# Reading a nanobody interface with ecotin, mutant by mutant

The starting design was a 124-residue nanobody modelled against ecotin, a bacterial serine protease inhibitor. All structures and binding outcomes here were computed, not measured.

Target sequence: MKKLLLLALLGVALTACANSPKMKPVTQNANDTAPFPNAEVGFTRYAIHLPTIANENNAKVEVIIGKEMNVDCNLQNLGGVVKQEELKGWGYSYYVVEKTFGNISTLMACPEGKNKNQFVTINHKLGLFNYNSSLPLVFYVPNDLQVKYRVWQPKSKIMQAIAE

Starting nanobody: QVQLVESGGGLVQAGGSLRLSCAASGFTSSTGKMAWFRRAPGKEREFVAAITWLDGSTYYTDSVKGRFTISRDHAKNTVSLQMNSLRPEDTAVYYCARLPVPIDSNDPEYFDYWGQGTRVTVSA

The two are predicted to dock like this:
């Protein structure tokens, strides 16, 4: 009357699902990726965190830096530049926004009383940014400015040009 | 091209005062900060004081608080360090440096521009 316990040791060997792809952590802070410094007084650090998508190589990010202003009918830009910098020892990029002038506008005569609120932007020279869900876009920006962004994705298939 | 030129170093007795000056040229940005670092013989370069260029906020290492004052002059494009109540341990080569980005760091690796230094000797 002993040793029905030996039949319980022939239990099913469960093969663990080894080598499942690791899920990317959901990051909500640039410092989850690299030791980006805090912004100095007078500046705010913004981070753009992009979700994983199919075909990231085909997507671009438009970065829009400016503020709401009441302006006339002329085309308006803020005087400023955006400079690319490197996080020392890590090789990651970050971006610095500097104001150089107040508004820059065209010089058209405007109808009286036709001012409007507009998000007036810096005309920066960096163009569209590559879409990368693994790297935040990090901007150090004067406190009175905001950072907005828009994702661009192609709609059309690649077409063949006509030989003439 | 950014250039930083220090002046005002010299020999002084303990308890005395010196004023260092740093003439800056060639930078077009109003952001970032200017700082003083020092290197005593046989030691690594250490942070002394910093001033943000735009808003004038100041930062000091503990050993100089209350004795040293950093200031800036936008019109002359200069940064000064008033050093009072000098001690023999303040003896070092003092360097003016510029951090050209608006980050909150006193790590010398972030400072892209350096002067050649001015020697301060404080005799006992």
């Amino acid at each position: 009357m002993k040793k029905l316990l030996l039949l319980a040791l022939l239990g099913v060997a469960l093969t663990a699902c080894a080598n499942s792809p690791k899920m990317k952590p959901v990051t909500q802070n640039a410092n989850d990726t690299a030791p980006f410094p805090n912004a100095e007084v007078g500046f705010t650090r913004y981070a753009i965190h992009l979700p994983t998508i199919a075909n990231e190589n085909n997507a671009k990010v438009e970065v829009i830096i400016g503020k709401e202003m009441n302006v006339d009918c002329n085309l308006q830009n803020l005087g400023g530049v955006v400079k690319q910098e490197e996080l020392k020892g890590w090789g990651y990029s970050y971006y610095v926004v500097e104001k150089t002038f107040g508004n820059i506008s065209t010089l058209m005569a405007c109808p009286e009383g036709k001012n409007k609120n507009q998000f007036v932007t810096i005309n920066h020279k960096l163009g569209l940014f590559n879409y990368n869900s693994s790297l935040p876009l990090v901007f150090y920006v004067p406190n009175d400015l905001q950072v907005k962004y828009r994702v661009w994705q192609p709609k059309s298939k690649i077409m063949q040009a006509i030989a003439e | 091209q950014v250039q930083l030129v220090e002046s005002g170093g010299g020999l002084v007795q303990a308890g005395g005062s010196l004023r260092l000056s740093c003439a800056a040229s060639g930078f077009t940005s109003s952001t970032g900060k200017m700082a003083w670092f020092r290197r005593a013989p046989g030691k690594e370069r250490e942070f002394v004081a910093a001033i943000t260029w735009l808003d004038g906020s100041t930062y000091y290492t503990d050993s100089v608080k209350g004795r040293f004052t950093i200031s800036r002059d936008h019109a002359k494009n200069t940064v000064s360090l008033q050093m009072n109540s000098l001690r023999p341990e303040d003896t070092a080569v003092y360097y003016c440096a510029r951090l050209p980005v608006p980050i909150d760091s006193n790590d010398p690796e972030y400072f892209d521009y350096w002067g050649q230094g001015t020697r301060v000797t404080v005799s006992a």

Residues are numbered sequentially along each chain, not by an antibody scheme.

The nanobody sat across an ecotin loop, P37 to G42, and the neighbouring strands. In CDR3, P102 and D104 made backbone-to-backbone hydrogen bonds with that loop, while V101, I103 and Y110 lay against the surrounding surface. CDR1 reached target F43 and E98, and CDR2 touched target E40. Each mutant was built on the running best, initially this design, and compared with it.

## 1. V101F+P102G

Binder V101 rested against target E85 and V96, while P102 touched target E40, F43 and V96 and bonded to the E40 backbone. The double mutant scored far below the start. It had no reliable binding pose, so its contacts could not be read. Phenylalanine may have crowded the site, or glycine may have loosened CDR3, but the two effects were inseparable.

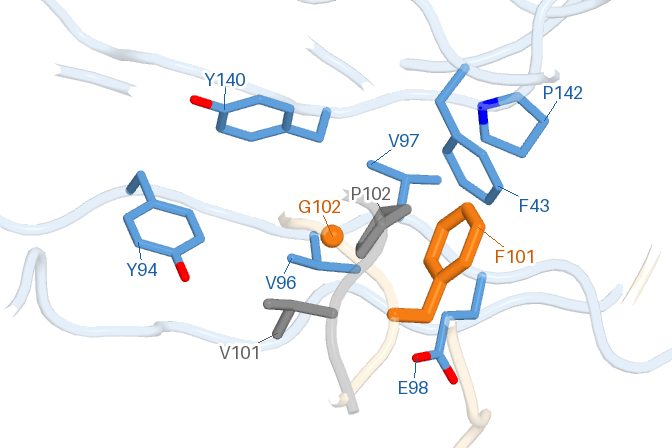
V101F+P102G laid onto the earlier pose near target F43, V96 and Y140, with old side chains gray, new ones orange and target residues blue. These views use one predicted model apiece and draw its polar contacts as dashes; the text counts only contacts that most of the models share.

## 2. S29T

In CDR1, S29 donated a hydrogen bond to target E98. Threonine brought a predicted loss, and the nanobody's placement became uncertain. Since the hydroxyl was retained, the extra methyl group may have hindered its approach to the carboxylate.

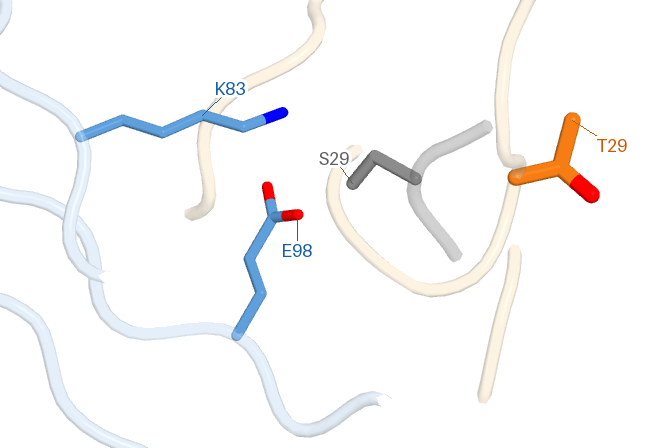
S29T overlaid on the earlier pose, with target K83 and E98.

## 3. L99R+V101F

Binder L99 had no persistent contact with ecotin, whereas V101 lay on target E85 and V96. The calculation strongly disfavored this pair and gave no dependable complex. Both mutants containing V101F had now fared badly, casting suspicion on the large ring, although neither tested it alone.

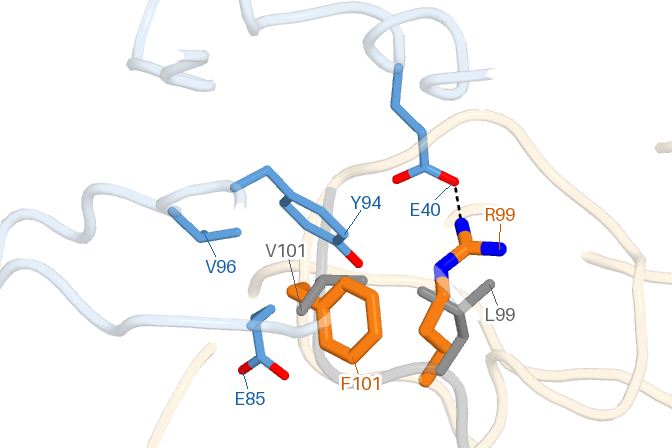
L99R+V101F with target E40, E85, Y94 and V96.

## 4. P102I

This mutation changed only the binder proline that lay against target E40, F43 and V96. The predicted effect was strongly negative, with no well-defined pose. Isoleucine is hydrophobic too, so proline probably contributed something more, such as its compact shape or its restraint on the backbone.

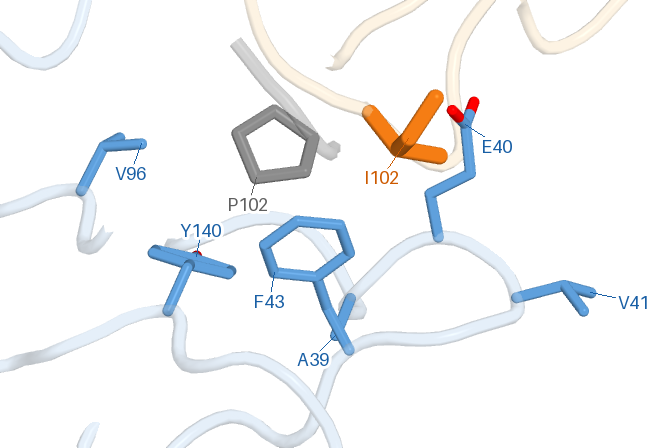
P102I placed on the earlier pose, among target E40, F43, V96 and Y140.

## 5. D104R

Binder D104 leaned on target N38, and their backbones shared a hydrogen bond. With arginine, the design scored far above the start and became the running best.

R104 preserved the N38 contacts and added a salt bridge to target E40. Binder Y59 also came to touch E40 and hydrogen-bond with it. Replacing a negative charge with a positive one near this glutamate likely turned repulsion into attraction.

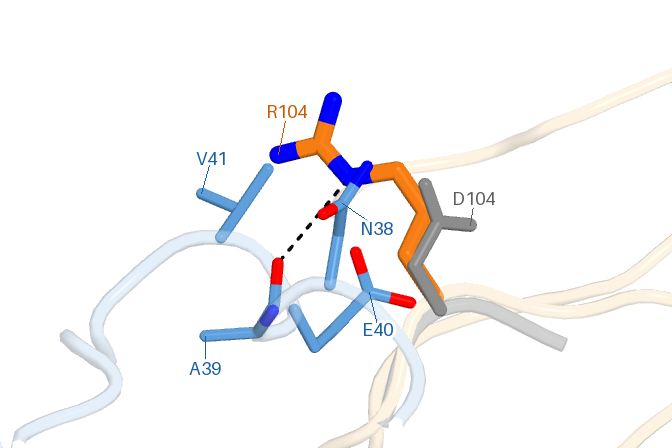
D104R beside target N38, A39, E40 and V41.

## 6. Y110W

In the running best, binder Y110 touched target P37. The tryptophan mutant was expected to be a stronger binder and was carried forward. W110 still met P37 and also reached target L87, suggesting that the broader indole ring spanned these nonpolar side chains better.

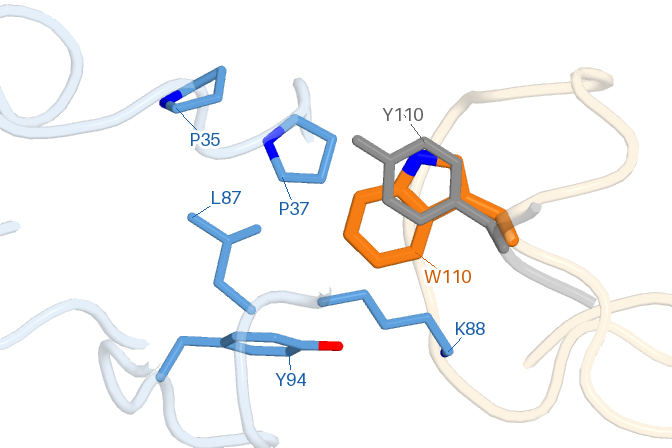
Y110W with target P37, L87, K88 and Y94.

## 7. I103R

Binder I103 nestled against target P37 and Y140. Arginine here produced a large predicted loss, and no trustworthy pose emerged. Proline and tyrosine rings offer a largely nonpolar surface, which presumably suited isoleucine better than a long, charged side chain.

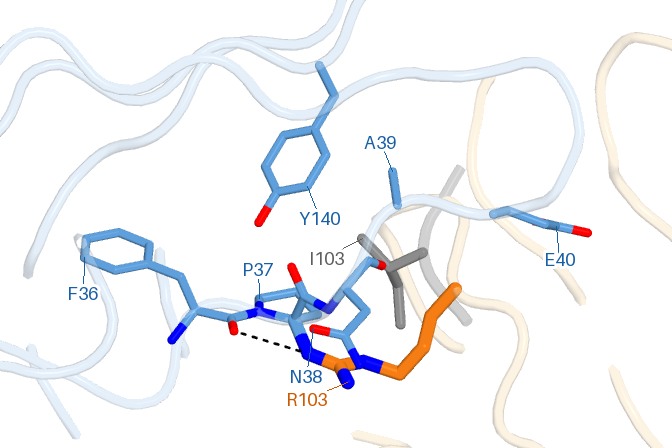
I103R near target F36, P37, E40 and Y140.

## 8. R104A+W110Y

Binder R104 held the target N38 backbone and paired with E40, while W110 covered target P37 and L87. Trimming the arginine and restoring the tyrosine scored below the running best.

A104 kept the backbone bond but lacked the salt bridge, and Y110 no longer reached L87. Either could have contributed. The drop was less dramatic than the gain from D104R, hinting that part of that gain came simply from removing aspartate.

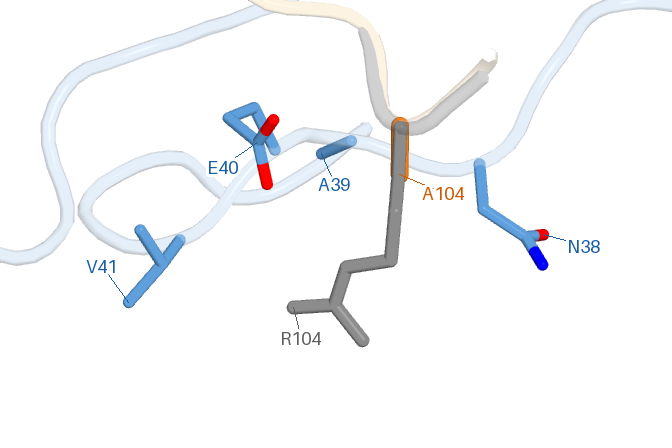
The R104A mutation with target N38, A39, E40 and V41.

## 9. P102V

Binder P102 still sat on target F43 and V96, its backbone bonded to E40. Valine was heavily disfavored by the calculation, which could not place the mutant reliably. Valine is close to proline in size, so loss of the ring seemed a likelier explanation than bulk alone.

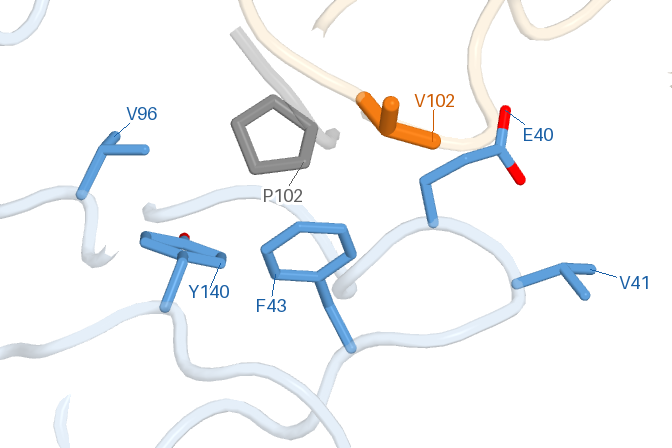
P102V superimposed on the earlier pose, with target E40, F43 and V96.

## 10. P102F

Phenylalanine next replaced the same proline beside target F43 and V96. This mutant scored far below the running best and had no convincing pose. Any benefit from an aromatic ring near F43 was apparently outweighed by poor fit or lost backbone restraint.

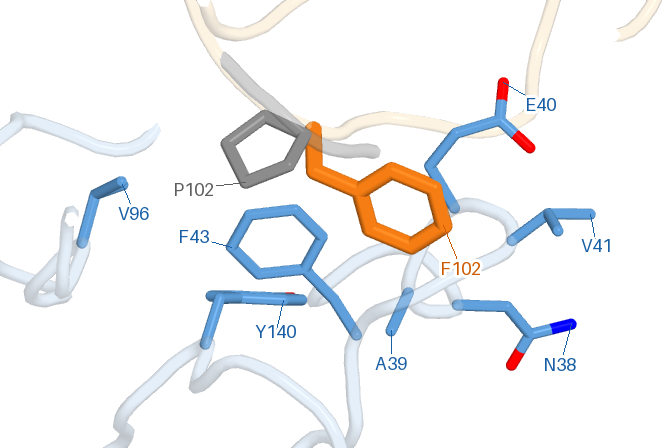
P102F laid onto the earlier pose, near target F43, V96 and Y140.

## 11. P102E+I103Y

These mutations altered adjacent binder residues, P102 on target F43 and V96 and I103 on target P37 and Y140. The predicted loss was large, and the binding geometry was unresolved. That matched the other proline replacements, though burying a carboxylate or enlarging residue 103 could have added to the cost.

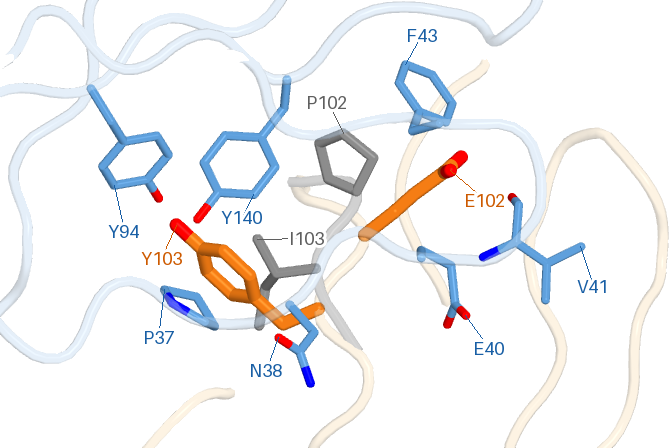
P102E+I103Y overlaid on the earlier pose, with target P37, E40, F43 and Y140.

## 12. D112R

Binder D112 formed a salt bridge with target K88. Reversing its charge left the prediction essentially unchanged, so aspartate stayed. R112 paired with target E85 instead, and binder R104 picked up a hydrogen bond to the target A39 backbone. With both charges available nearby, one ion pair seems to have substituted for another.

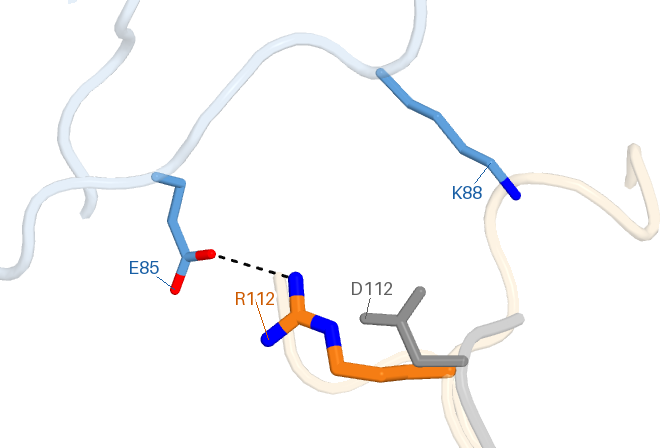
D112R with target E85 and K88.

## 13. D55L

In CDR2, D55 only grazed target V41. Leucine scored about level with the running best and was not retained. It did settle against V41, but a contact at the rim may have buried too little surface to matter.

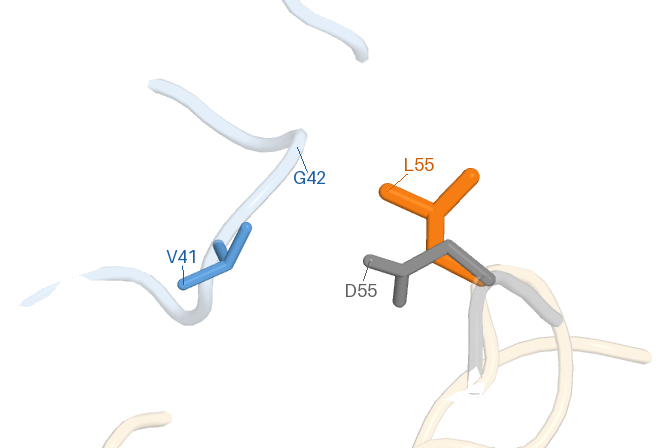
D55L beside target V41 and G42.

## 14. W110L

Binder W110 lay across target P37 and L87. The leucine mutant was expected to be a weaker binder. It gave up both contacts and showed only a backbone hydrogen bond to target K88. Like tyrosine, leucine was probably too small to span the patch.

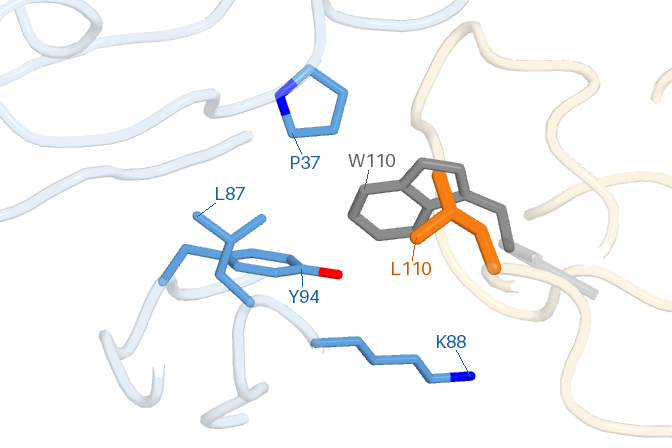
W110L with target P37, L87, K88 and Y94.

## 15. T31L+S57A

Binder T31 touched target F43 and E98 and hydrogen-bonded to the latter, while S57 just brushed target V41. The predicted effect was positive, and both mutations joined the running best.

L31 lost the hydrogen bond but kept the packing and extended it to target V96, while the backbone of binder S30 bonded to E98. Binder A57 and D55 both rested against V41. Better nonpolar coverage plausibly explained the gain, though neither mutation could be credited separately.

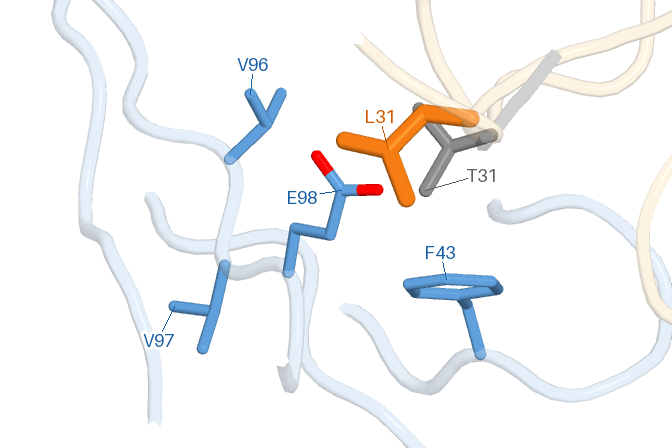
The T31L mutation with target F43, V96, V97 and E98.

## 16. T52R

In CDR2, T52 lay against target E40. Arginine was disfavored by the calculation. R52 made a salt bridge to E40 and touched target V41, but binder K33 lost its own bridge to E40. Binder L31 also parted from target V96, and binder D55 from V41. The arginine probably competed for an already well-served glutamate and disturbed the surrounding fit.

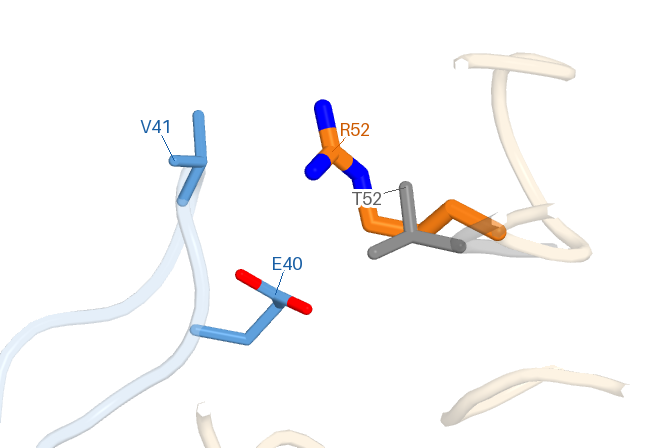
T52R beside target E40 and V41.

## The final design and what ecotin wants

The best design overall carried T31L+S57A+D104R+Y110W and scored far above the start, with a confidently predicted interface.

Final nanobody: QVQLVESGGGLVQAGGSLRLSCAASGFTSSLGKMAWFRRAPGKEREFVAAITWLDGATYYTDSVKGRFTISRDHAKNTVSLQMNSLRPEDTAVYYCARLPVPIRSNDPEWFDYWGQGTRVTVSA

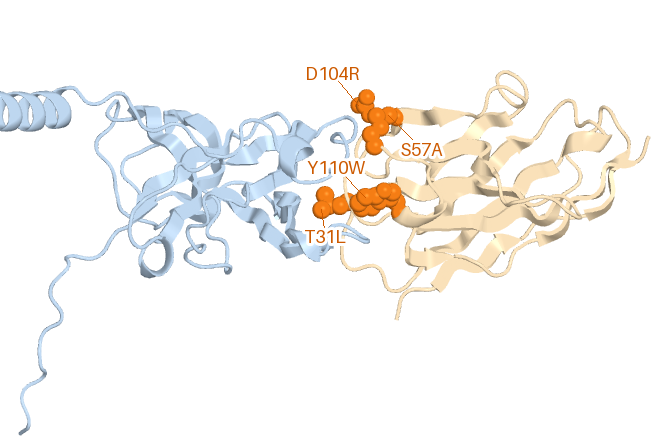
The whole final complex, with ecotin pale blue, the nanobody pale orange and side chains that differ from the start as orange spheres.

The predictions favored a nonpolar CDR3 core: proline at binder 102, bonded to the target E40 backbone and resting on F43 and V96, and isoleucine at 103 against target P37 and Y140. Valine remained the prudent choice at 101. Around that core, they preferred arginine over aspartate at 104, joining binder K33 and Y59 around target E40, and a broad aromatic at 110, where tryptophan finally touched target P37, L87 and Y94.

In the other binder loops, they favored serine at 29 facing target E98, and leucine at 31 together with alanine at 57, covering target F43, V96 and V41. Binder positions 55 and 112 tolerated the alternatives tried.

By these predictions, the changes to avoid in the binder were replacing P102, putting arginine at 103, adding a branch at 29, shrinking W110, and crowding target E40 with another long, positive side chain at 52.